Mutating a minibinder against a Caldicellulosiruptor GntR-family regulator

The binder covers a largely polar surface on a GntR-family transcriptional regulator from Caldicellulosiruptor: an arginine-bearing helix face, flanked by a proline-containing loop near the N terminus and another loop farther along the chain. The binder has 79 residues and meets this surface with two helices.

Target sequence: MIEFNPNVPIYLQVLEYLKKQIISGKIRPGEKLPSVREMAQKFNINPNTAQRVFQELEREGLSKTERGIGNFVTSDTKLIHDLKEKMAEKIIEDFILAMKEIGYDQQEILNLLNEKLNGEE

Starting binder sequence: SKREALIQLNQDNDAEFGEVWNKAEAEADAKEAEAKRRLGGEELKRELKRIEEEKKDYVFKKSDEINARYAAKRAAILQ

Structures and binding changes here all come from computation, not laboratory measurement. Target residues are always identified as such; all others belong to the binder. Each mutant is made from and compared with the reference, the best design so far, which is initially the starting binder.

Mutant 1. The predicted verdict on E32Q with F60V is much worse binding. In the reference, E32 in helix 1 forms a salt bridge with target R67, and F60 in helix 2 rests against target Q55 and R59. The mutations remove a charge and a broad ring, but the mutant has no reliable docked structure to show which loss matters.

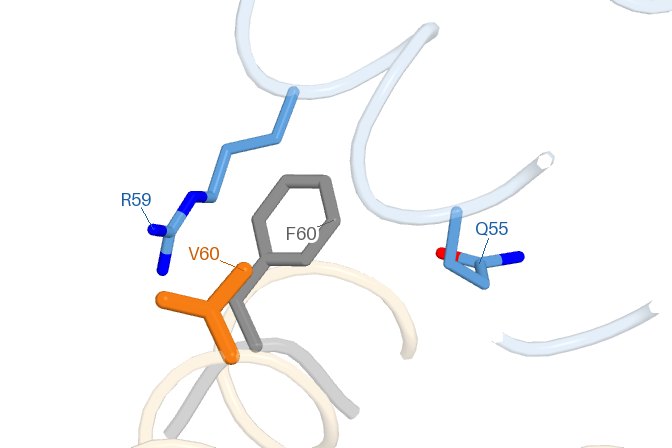
Binder mutation F60V beside target Q55 and R59, with the old side chain gray, the new one orange and target residues blue. These views use one predicted model apiece and draw its polar contacts as dashes; the discussion ignores those that don't recur across predictions.

Mutant 2. If N10D, F17L and F60M were made, binding would probably be compromised. In helix 1, D10 trades a hydrogen bond to the target P6 backbone for contact with target P9. Where F17 spans target Q51, R52 and Q55, leucine reaches only the arginine, and M60 merely grazes target R59. Reduced coverage of the target helix may contribute, though the mutations are not separated.

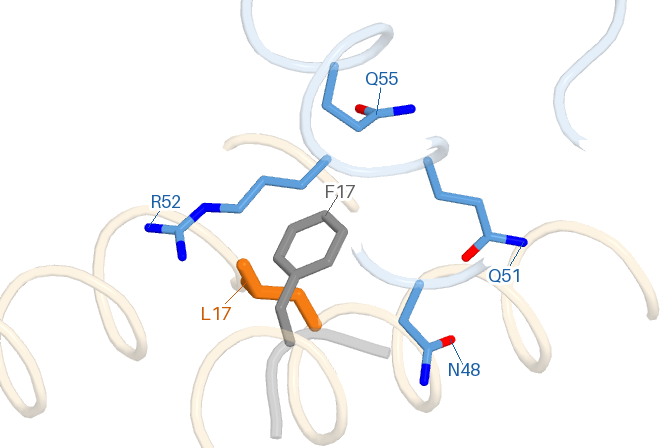
F17L with target N48, Q51, R52 and Q55.

Mutant 3. As a variant of the reference, E32P is predicted to bind about equally well. The salt bridge to target R67 disappears, and proline is usually unwelcome in a helix, yet there is little cost. Perhaps D29 and E52 suffice to pair with that arginine. The reference stays unchanged.

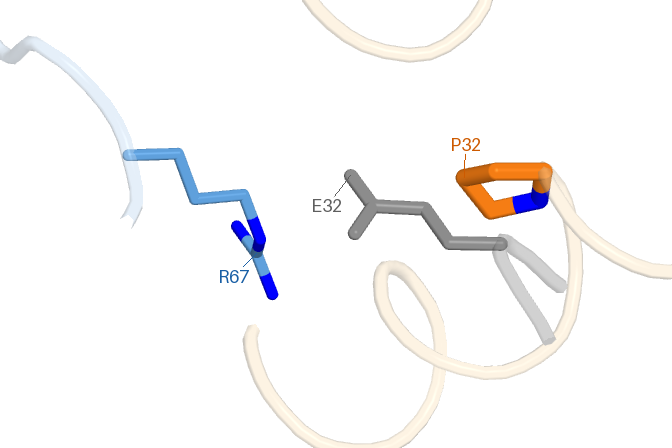
E32P with target R67.

Mutant 4. Once R3V, N13Q and F60L are made, the binder is expected to grip more loosely. In helix 1, V3 keeps little of the arginine's contact with target P6, and Q13 lies against target R52 without the former hydrogen bond. L60 retains target R59 but loses target Q55. Any of these losses could contribute.

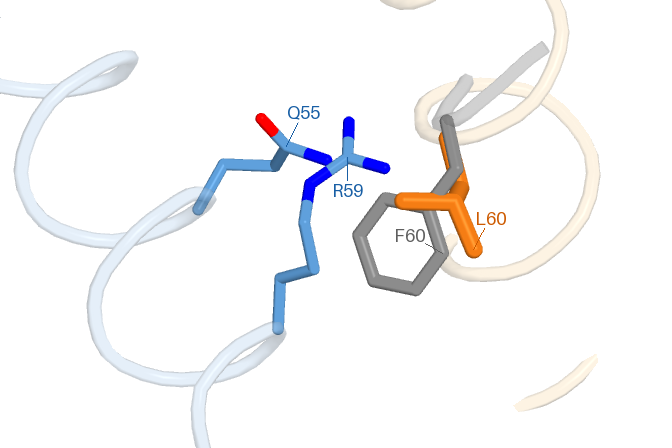
F60L with target Q55 and R59.

Mutant 5. The modelled grip of the R74Y variant loosens greatly. R74, late in helix 2, hydrogen-bonds to the backbone of target P6 and N7 and lies against target P9. With tyrosine, no dependable complex emerges. A rigid ring presumably cannot replace a long, flexible side chain along this loop.

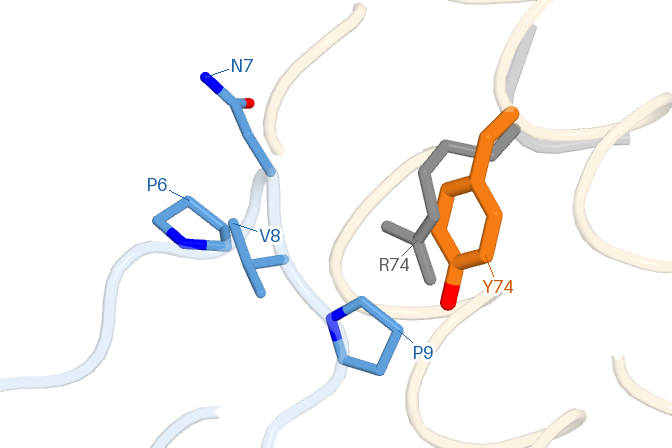
R74Y with target P6, N7, V8 and P9.

Mutant 6. The predicted affinity conferred by A15W, K55Q and D64E trails far behind that of the reference. A15 originally brushes target N48, K55 sits near the like-charged target R67, and D64 pairs with target R59. Tryptophan adds bulk and glutamate lengthens a salt-bridging side chain, but without a trustworthy binding arrangement the cause remains open.

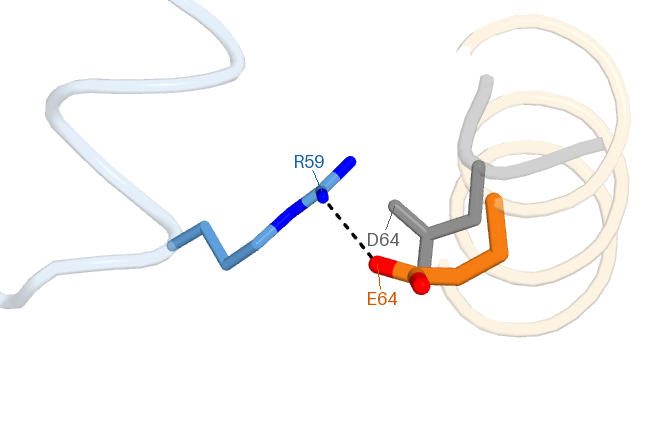
D64E with target R59.

Mutant 7. For E25D with V59L, the computed verdict is weaker binding. The shorter D25 in helix 1 loses a marginal contact with target R67. In helix 2, position 59 goes from grazing target Q55 to a backbone hydrogen bond with it, while S63 loses its hydrogen bond to target R52. These mixed changes do not clearly explain the decline.

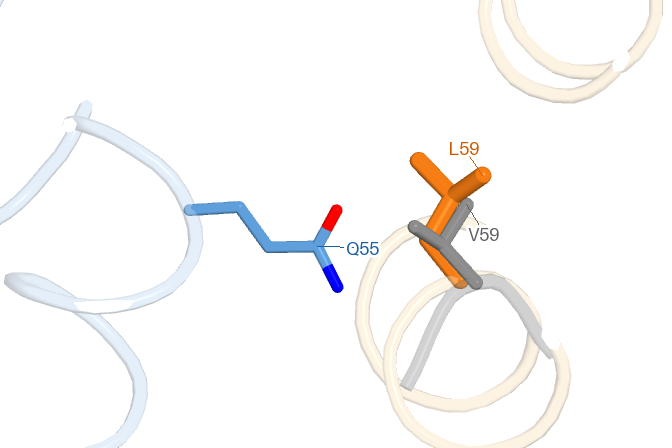
V59L with target Q55.

Mutant 8. Combining F60L and R74Y would probably compromise binding severely. The mutations replace the ring on target Q55 and R59 and the arginine on the target's N-terminal loop, and the binder cannot be placed with confidence. R74Y alone does as much, so little is learned about leucine.

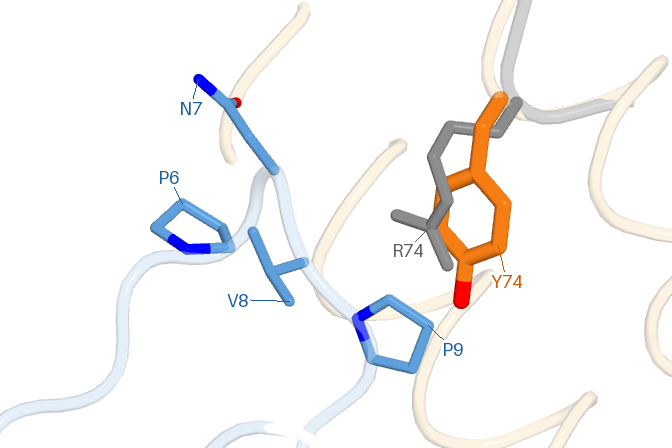
R74Y with target P6, N7, V8 and P9.

Mutant 9. The variant carrying L6M, F60Y and S63K is predicted to be a far weaker binder. In the reference, L6 touches target P6, F60 covers target Q55 and R59, and S63 hydrogen-bonds to target R52. Lysine would bring positive charge near that arginine, but with no credible complex and no separate tests, repulsion is only a possibility.

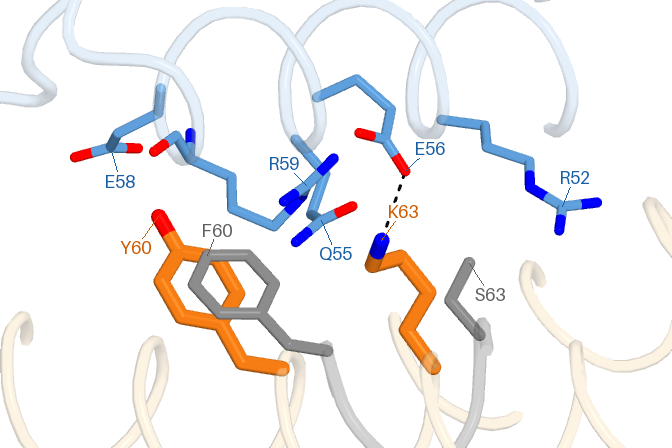
F60Y and S63K with target R52, Q55, E56, E58 and R59.

Mutant 10. With N13Q alone, the binder is expected to hold the target more loosely. The hydrogen bond to target R52 gives way to glancing contacts with target P9, Y11 and R52. The amide is unchanged, so the extra methylene probably puts it out of position. This mutation could also account for the decline in mutant 4.

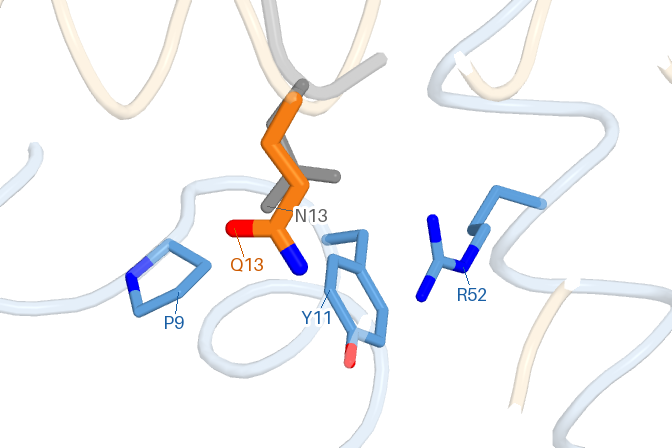
N13Q with target P9, Y11 and R52.

Mutant 11. The predicted grip of the N13D and K56N variant tightens. Aspartate keeps asparagine's length and turns the hydrogen bond to target R52 into a salt bridge. In helix 2, N56 replaces a salt bridge to target E58 with a hydrogen bond. Both mutations make the binder more negative, which may suit the target's arginines, though neither is tested alone. This mutant becomes the reference.

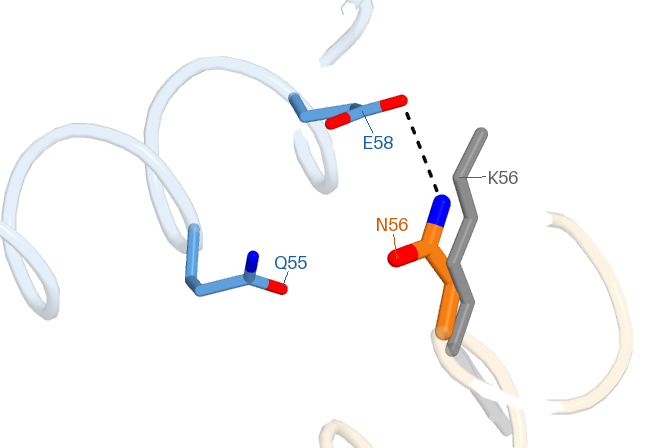
K56N with target Q55 and E58.

Mutant 12. The computed affinity conferred by F60D roughly equals that of the reference. Aspartate still lies against target R59 and adds a salt bridge to it, while N56 loses its hydrogen bond to target E58 and W21 its contact with target Q55. Gains and losses may cancel; an aromatic ring is evidently not required here. The mutation is not kept.

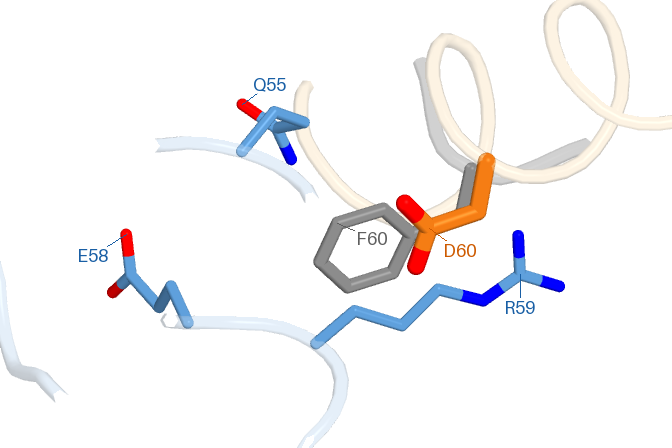
F60D with target Q55, E58 and R59.

Mutant 13. The predicted verdict on N67R is improved binding. In helix 2, N67 hydrogen-bonds to target Y11 and R52. Arginine gives up the latter, keeps the former and reaches target E56 to form a salt bridge. That pairing apparently outweighs the nearby positive charge of target R59. This mutant is the new reference.

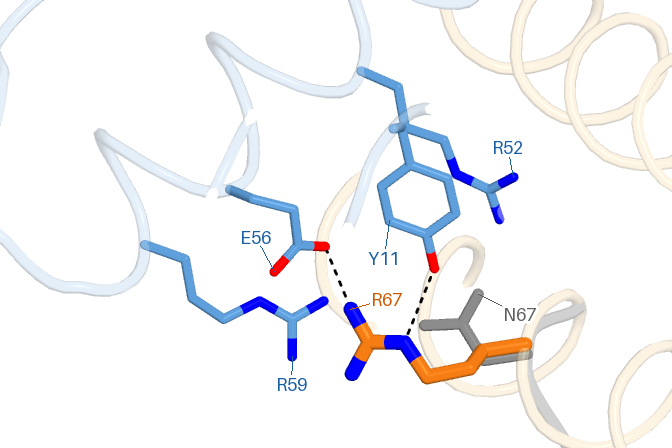
N67R with target Y11, R52, E56 and R59.

Mutant 14. If N10Q, S63Q and R74L were made, binding would probably suffer greatly. Q10 exchanges the hydrogen bond to the target P6 backbone for contact with target P9, which L74 no longer reaches. L6 also leaves target P6 and N7. Q63 keeps a hydrogen bond to target E56 and adds contact with target Q55 and R59, so the loosened hold on the loop is the likelier cause.

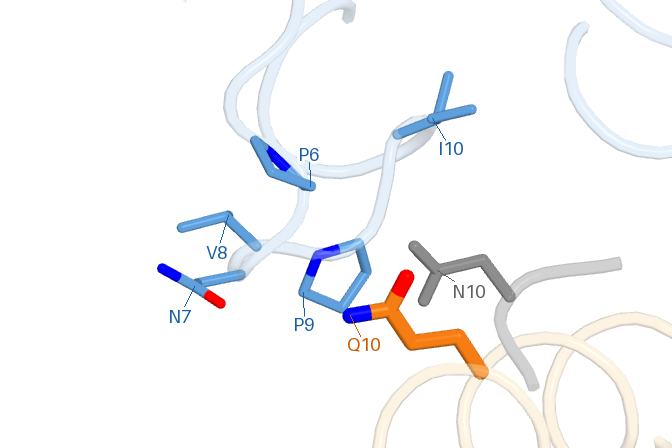
N10Q with target P6, N7, V8, P9 and I10.

Mutant 15. The variant with A15R, E52Y and F60D is predicted to bind more strongly. In helix 2, E52 pairs with target R67 but sits near the like-charged target E58. Tyrosine gives up that pairing, rests against target E58 and hydrogen-bonds to it and target T65. D60 adds a salt bridge to target R59 and a hydrogen bond to target Q55, while R15, like alanine, only brushes target N48. Tyrosine is a plausible source of the gain but is not isolated. All three mutations enter the reference.

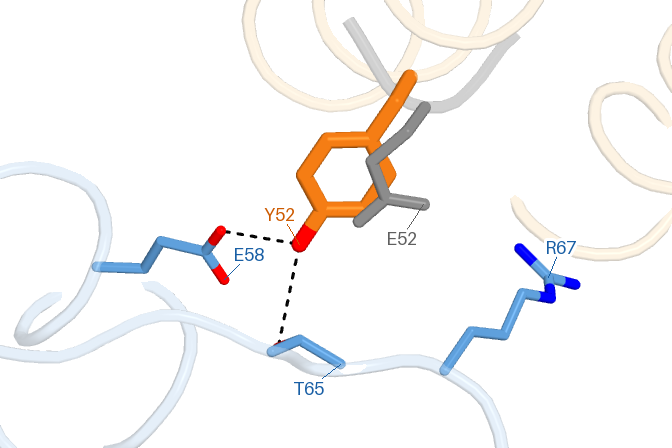
E52Y with target E58, T65 and R67.

Mutant 16. Once R15K and E25L are made, the binder is expected to grip about as tightly as the reference. Position 15 remains marginal beside target N48. Leucine removes the salt bridge that E25 now makes with target R67, perhaps harmlessly because D29 and E32 also serve that arginine. Neither mutation is kept.

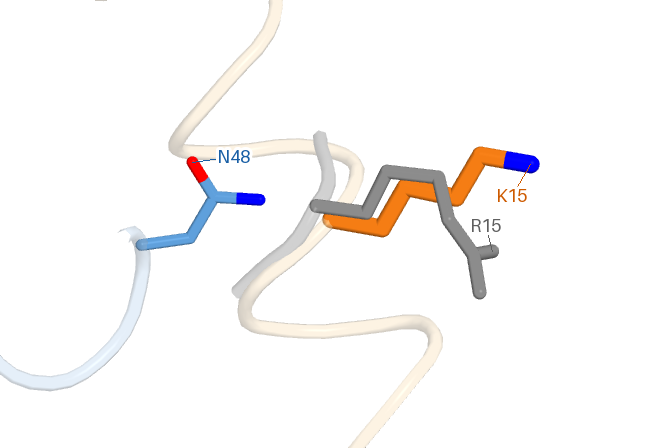
R15K with target N48.

Mutant 17. The modelled grip of the A28L variant neither tightens nor loosens. Alanine at this helix 1 position makes no steady contact, whereas leucine reaches target R67. Added packing on this loop arginine seems to offer little, and the reference stands.

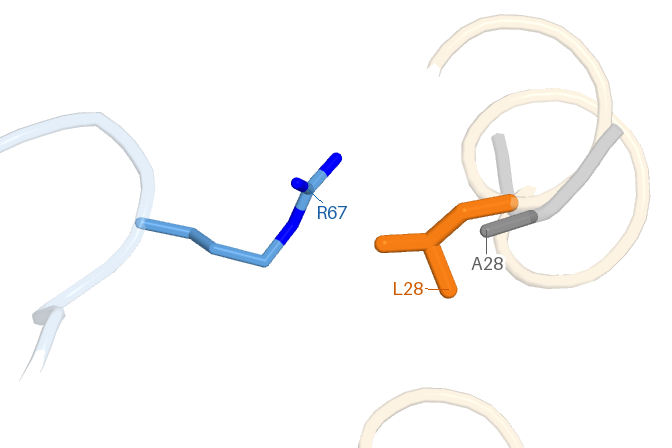
A28L with target R67.

Mutant 18. The predicted affinity with D13F and D60N falls far below that of the reference. The mutations remove the charges that pair with target R52 and R59, and no convincing complex forms. Earlier references have neutral residues at both positions, so lost charge may not be the whole explanation; the bulk of F13 could also matter.

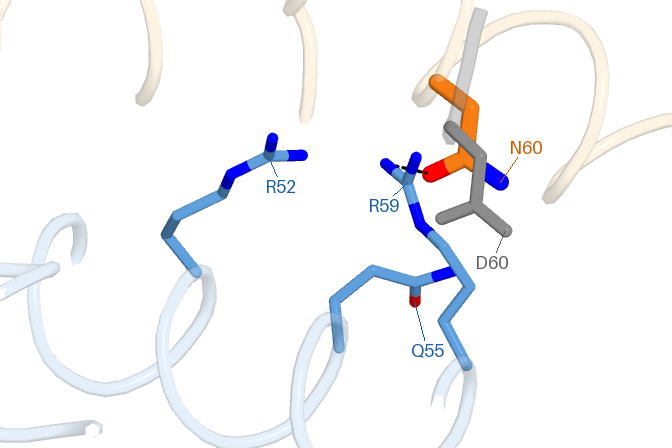
D60N with target R52, Q55 and R59.

The best design is mutant 15, which carries N13D, A15R, E52Y, K56N, F60D and N67R. Its interface is modelled with confidence, and it is predicted to bind far better than the starting binder.

Final binder sequence: SKREALIQLNQDDDREFGEVWNKAEAEADAKEAEAKRRLGGEELKRELKRIYEEKNDYVDKKSDEIRARYAAKRAAILQ

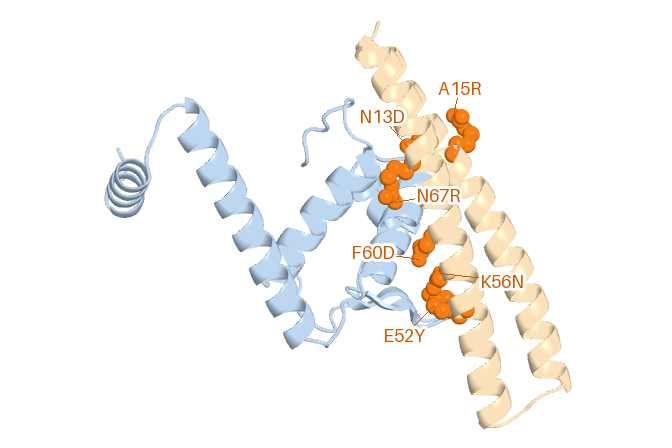
The final complex, with the target pale blue, the binder pale orange and side chains that differ from the start as orange spheres.

The predictions favor a binder that complements the charges along the target helix: short acids at 13 and 14 for target R52, acids at 60 and 64 for target R59, and arginine at 67 for target E56 and Y11. The best design also lays F17 and W21 against this helix and has tyrosine at 52 for target E58 and T65, though their individual contributions are untested. At the target's N-terminal loop, the predictions favor keeping R74, alongside L6 and N10.

They disfavor tyrosine at 74 and glutamine at 13 and, less certainly, leucine at 74, a bulky ring at 13 and longer side chains at 63. At 60, only phenylalanine and aspartate appear in mutants that hold their ground. Positions 25, 28 and 32 can tolerate change, and extra packing on target R67 brings no predicted benefit.